The target is a PepSY domain-containing protein from Chromatiaceae.

Target sequence: MADINAPTEVLSIKAPMGEVLEVANAHFKLQGFEVTGYDIILMTSEDTWIVYYQPFDHPRGQRGSADKKSYTVEVDKITNKVISAYYAR

Starting minibinder: SEIIVIERPQLMRLVDFIVEREGDEELIEEVREALREGRDAELLGIVARHFGNPRALREALREILRER

The predicted pose of the binder on its target:
């Protein structure tokens, strides 16, 4: 049956989040990653925006699925610049 | 590719959910240390790893919000 409940693929975001995503994605791409290979979780914290890039589920017949690690980019709320970026544990 | 946005109170609810249902000693200590040090990015990493994908995470959040 066609899945018309794909509402989880539709996301509304506030304008400051759009700017944060632009900055974080630019940094992520400069590190050599392809954004299309990751899901993104965006969260605000006290002084920063946290942008968490999570690789897609492993493919069927998985081999070496641990090759891709999640990546975190933290963007300063005042300057809108990346202030920290690292592999997540 | 999917984008999900969560707020810190929702993160805390997800952490509680995980600890209650699957909290072994190692996970509980990891969560406690991250909370003590105010490391929201580490807490997010714990939650993201547990659910494995944004769809599962969103479904868990919807369930938690229904519980009042």

All structures and outcomes described here come from computation, not from experiment.

The first step makes the replacements E2A and I4L in the binder's strand, where the original residues pair through their backbones with target D39, I40 and L42, and I4 rests against target I41. If both are introduced, binding is predicted to stay about the same. L4 loses the I41 contact, but the backbone bonds persist and probably matter more. The starting design remains the template, the design on which new replacements are made.

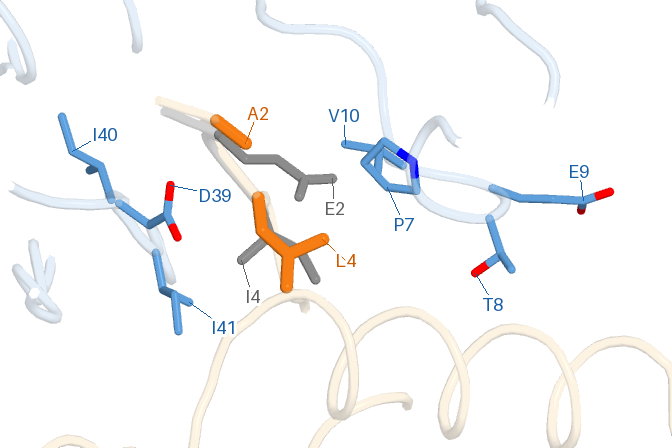
I4L and E2A near target D39, I40 and I41, with old side chains gray, new ones orange and target residues blue. The close-ups each come from a single predicted structure, whose polar contacts are dashed; a bond that most other predictions lack is treated as absent in the text.

Step 2 introduces A41H and A48L in the binder's third helix, where A41 touches target I50 and A48 meets target Y52 and Q54. In summary, the prediction is a large setback. H41 adds a hydrogen bond to target Y86, but L48 loses the backbone bond to Q54, and binder R49 leaves target R89. The larger side chains may keep the helix from seating closely.

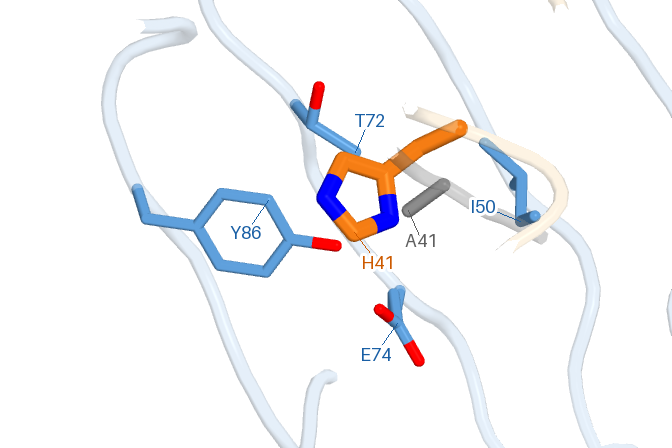
A41H beside target I50, T72, E74 and Y86.

Step 3 combines I4V, L44T and N53F. Binder I4 and L44 touch target I41, L44 also meets target Y52, and loop residue N53 grazes target Q54 and D57. Together, the replacements give a predicted affinity that is conserved. T44 keeps both partners and F53 covers target D39 to I41, perhaps offsetting hydrogen bonds lost elsewhere. None is carried forward.

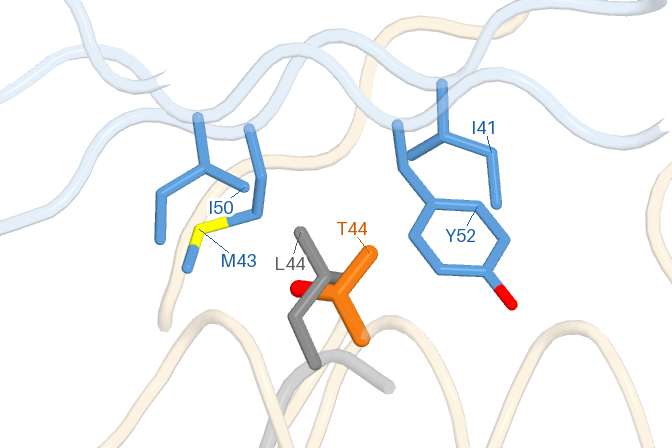
L44T among target I41, M43, I50 and Y52.

Step 4 makes I3R, L11I and R58N. Strand residue I3 lies against target L21 and I40, first-helix L11 touches target M43, and fourth-helix R58 has no steady partner. The modelled interaction loses much strength against the template. No reliable pose emerges; a charge on the hydrophobic patch beneath binder position 3 is a plausible, though not isolated, cause.

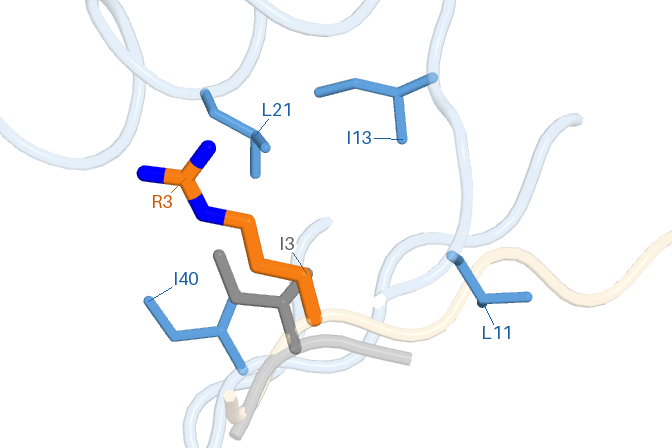
I3R near target L11, I13, L21 and I40.

Step 5 pairs L44R, at the leucine contacting target I41 and Y52, with R58Y, outside the interface. If these enter the binder, binding is expected to weaken greatly. The binder cannot be placed with confidence, possibly because arginine is too long and charged for this largely nonpolar site.

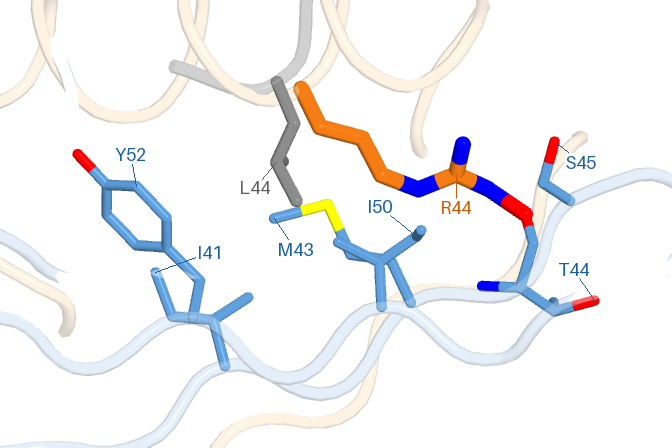
L44R with target I41, M43, I50 and Y52.

Step 6 introduces S1Y and I6Y. Binder S1 bonds to the backbone of target Y38, while I6 pairs with target L42 and touches I41 and M43. The computed result is a major setback. Without a dependable pose the cause is uncertain, although a bulky ring could disturb strand pairing.

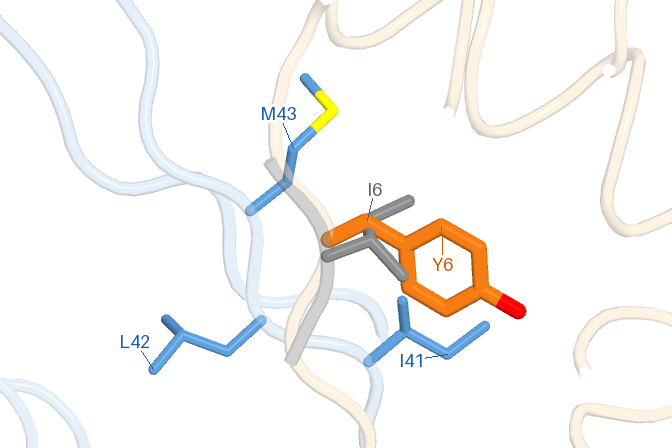
I6Y alongside target I41, L42 and M43.

Step 7 combines I6L, at that same strand position, with R49D, whose third-helix arginine leans on target R89 and bonds to its backbone. The pair gives a predicted affinity that is improved. L6 keeps only the backbone pairing, but D49 hydrogen-bonds to target Y52, Q54, S70 and, through its backbone, G61. It also touches target H58 and forms a salt bridge with R63. A short carboxylate probably suits this polar, arginine-flanked site better than another positive charge. Both replacements enter the template.

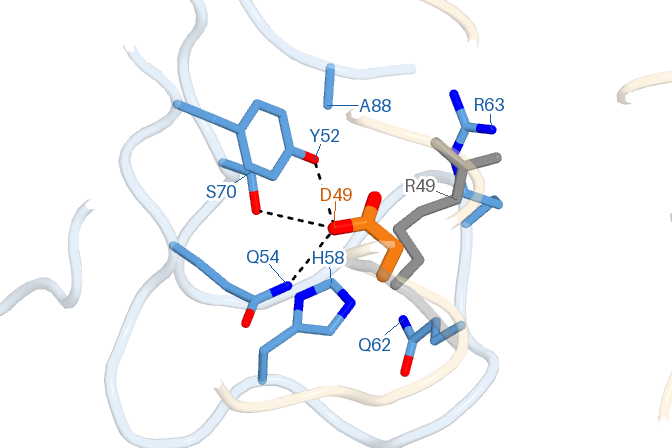
R49D, with the old binder overlaid on the new pose, near target Y52, Q54, H58, R63 and S70.

Step 8 makes E22Y, E30D and D49N. Binder E22 and E30, in the first and second helices, form salt bridges with target R60 and R63 respectively, and D49 holds the polar network just described. The modelled interaction keeps the strength of the template, which stays unchanged. Y22 loses its bridge and N49 bonds only to target H58 and G61, but D30 reaches both target R63 and R89, which may compensate.

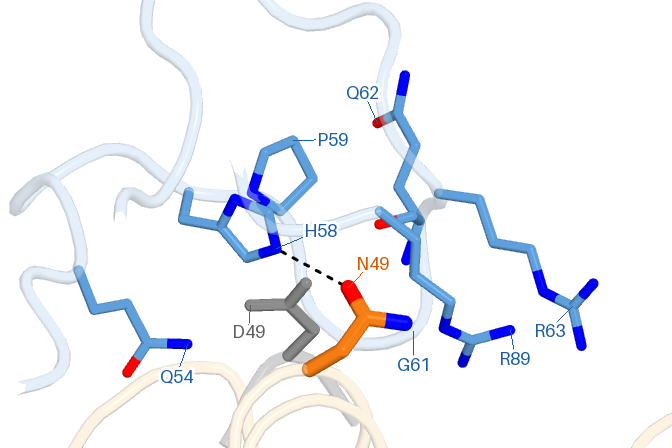
D49N near target Q54, H58, G61 and R63.

Step 9 introduces E2S and N53S, at residues whose backbones bond to target D39 and I40, and to target Q54, respectively. If both are made, binding is predicted to improve. Those bonds persist, and S2 adds a side-chain hydrogen bond to target D39. Replacing an acid beside that aspartate with a hydroxyl is the likely benefit. The template takes both serines.

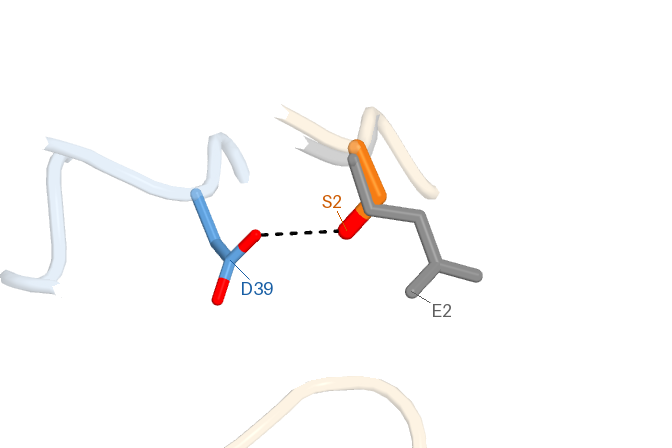
E2S beside target D39.

Step 10 combines L27T, at a second-helix position without steady contacts, and D40T, whose third-helix aspartate touches target M43 and bonds to S45. In summary, the change is computed to be neutral, and it is not kept. T40 trades the hydrogen bond for contact with target I50, perhaps an even exchange, while T27 only brushes target R63.

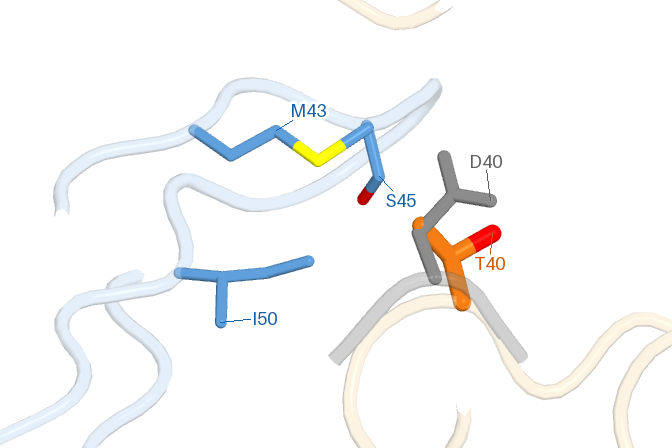
D40T with target M43, S45 and I50.

Step 11 makes S1V and L6Y. Binder S1 bonds to target Y38 and touches F56, and L6 pairs with target L42. The replacements give a predicted affinity that is severely compromised. V1 moves to target V35, T36 and I40, while Y6 contacts target I41 and binder I4 loses it. Either the missing hydroxyl or crowding by tyrosine could be responsible.

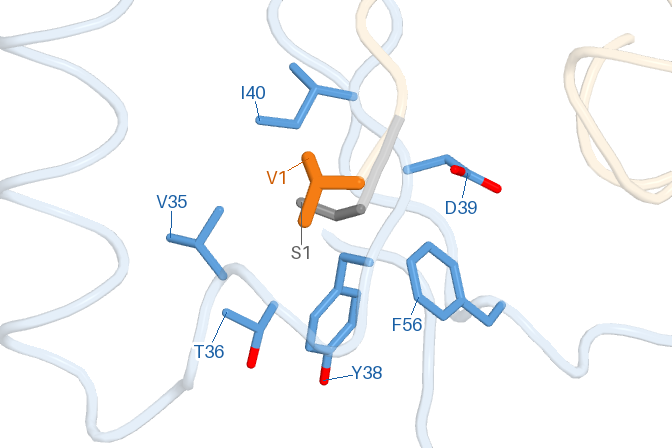
S1V near target V35, T36, Y38, I40 and F56.

Step 12 introduces S2E, at the serine bonded to target D39, and A48V, at the alanine against target Y52 and Q54. The modelled interaction is far weaker than the template's. E2 puts like charge near target D39, and V48 spreads onto target I41, while binder D49 loses its bonds to target Y52 and Q54. Earlier templates tolerate E2, so bulk at position 48 probably contributes.

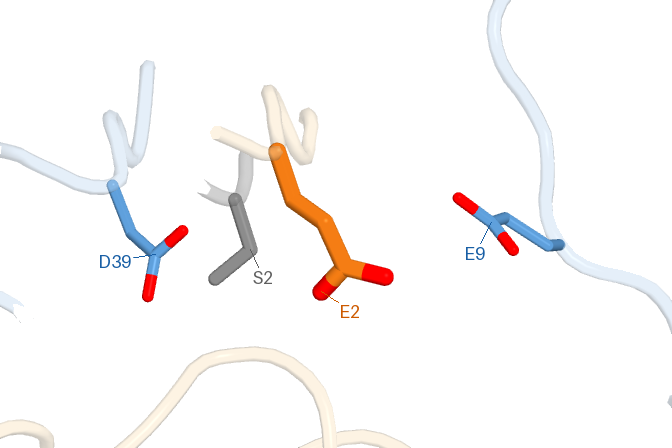
S2E near target E9 and D39.

Step 13 combines E30D, E42Y and G52L. Binder E30 and E42 form salt bridges with target R63 and R89 respectively, and loop residue G52 skims target Q54, H58 and R60. If all three are introduced, binding is expected to weaken sharply. Both bridges vanish, L52 grazes only Q54, and binder D49 again loses its bonds to target Y52 and Q54. Since step 8 tolerates E30D, the other two are likelier causes.

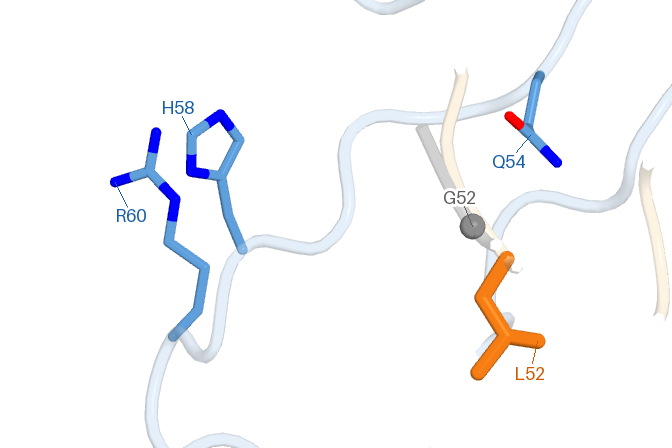
G52L beside target Q54, H58 and R60.

Step 14 makes A48L and G52A, at the alanine on target Y52 and the glycine near target Q54. The prediction amounts to a large setback. A52 keeps the same faint contacts, whereas L48 gains target I41 but loses its Q54 bond, and binder I4 and L44 both leave I41. Crowding at position 48 again fits, although glycine's loss may also matter.

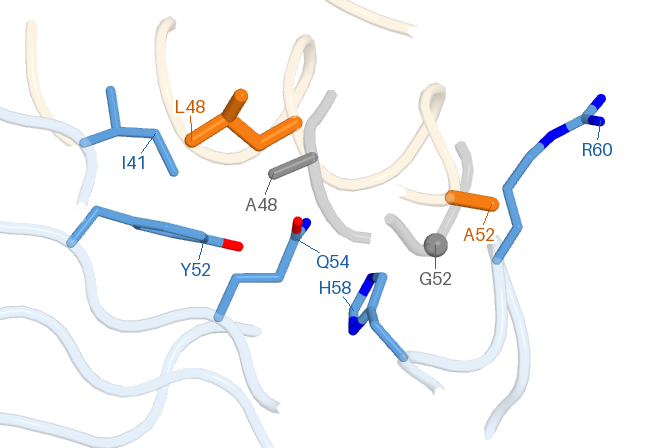
A48L and G52A with target I41, Y52, Q54, H58 and R60.

Step 15 pairs D49R, at the aspartate bonded to target Y52, Q54, G61 and S70, with G52S, at the lightly contacting loop glycine. These give a computed affinity that is compromised. The polar network disappears, R49 sits near the like charge of target R89, and S52 merely brushes target D57. This supports, without isolating, the value of binder D49.

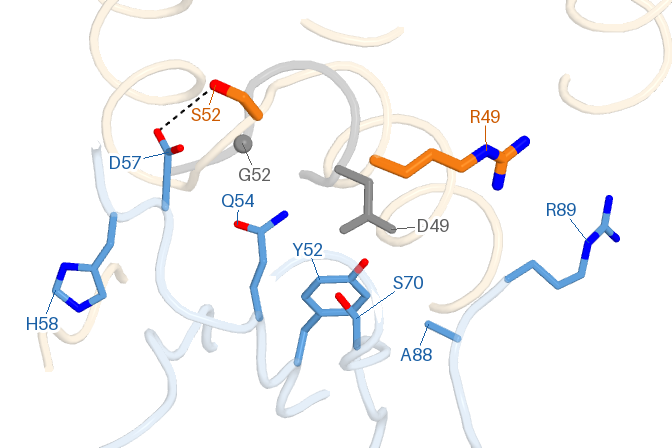
D49R and G52S near target Y52, Q54, D57, S70 and R89.

Step 16 introduces L6A, at the leucine paired with target L42, and G52E, at the glycine skimming target Q54, H58 and R60. The predicted interaction loses considerable strength against the template. A6 and E52 add backbone bonds to target T44 and R60 respectively, but the binder shifts, losing contacts with target I40, Q54 and S70. Leucine's bulk or glycine's backbone freedom may help set the pose.

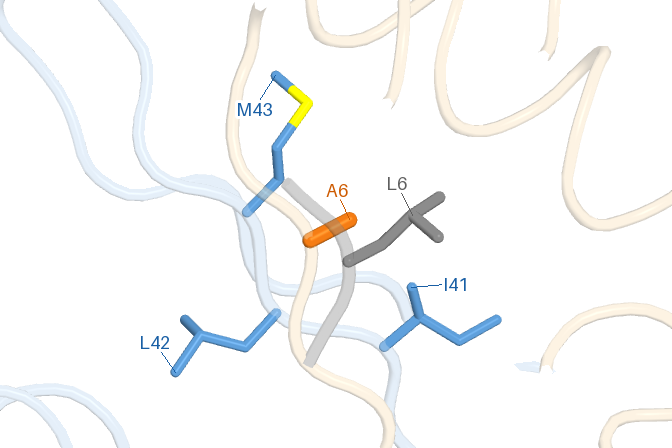
L6A alongside target I41, L42 and M43.

Step 17 makes D40Y and L44A. Binder D40 engages target M43 and S45, and L44 covers target I41, M43 and I50. If both are replaced, binding is predicted to weaken greatly. Y40 scarcely reaches I50 and A44 retains only M43, suggesting that the helix loses much of its hydrophobic footing.

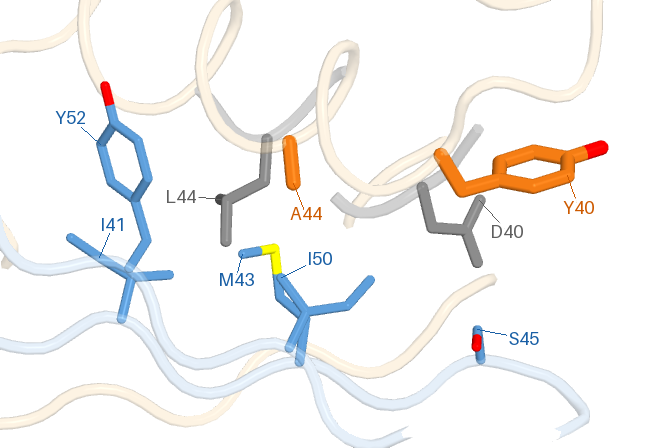
L44A and D40Y with target I41, M43, S45, I50 and Y52.

Step 18 combines I4F, R8P and R13L. Binder I4 pairs with target I40 and L42 and touches I41; in the first helix, R8 grazes target M43 and R13 has no steady partner. In summary, the prediction is an improvement. F4 keeps only the backbone bonds, L13 remains unengaged, and P8 settles against target M43 and T44. Proline's nonpolar ring may supply the gain, though its effect is not isolated. All three enter the template.

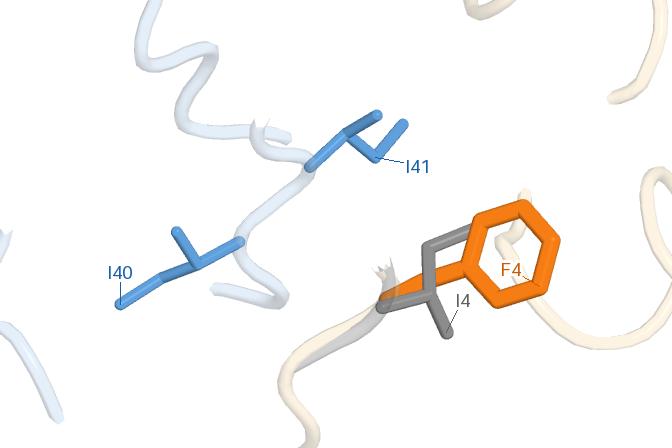
I4F beside target I40 and I41.

The best design carries E2S, I4F, I6L, R8P, R13L, R49D and N53S. Its interface is modelled with confidence, and it is predicted to bind far better than the start.

Final sequence: SSIFVLEPPQLMLLVDFIVEREGDEELIEEVREALREGRDAELLGIVADHFGSPRALREALREILRER

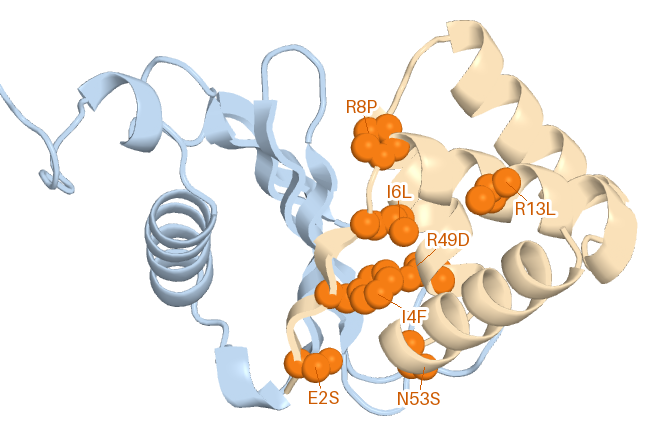
The final complex, with the target pale blue, the binder pale orange and side chains that differ from the start as orange spheres.

The predictions favor a binder strand whose backbone pairs with target D39 to L42, with serines at positions 1 and 2, a hydrophobic residue at 3 and a medium aliphatic one at 6; position 4 accepts varied hydrophobic side chains. They also favor binder P8, L11 and L44 around target M43, small residues at 41 and 48, and glycine at 52. Binder D49 suits the polar site formed by target Y52, Q54 and S70, while acids at binder positions 22, 30 and 42 complement target R60, R63 and R89. Although replacements are tested only in combination, the predictions argue against arginine at binder positions 3, 44 or 49, an acid at 2, tyrosine or alanine at 6, alanine at 44, and added bulk at 48 or 52.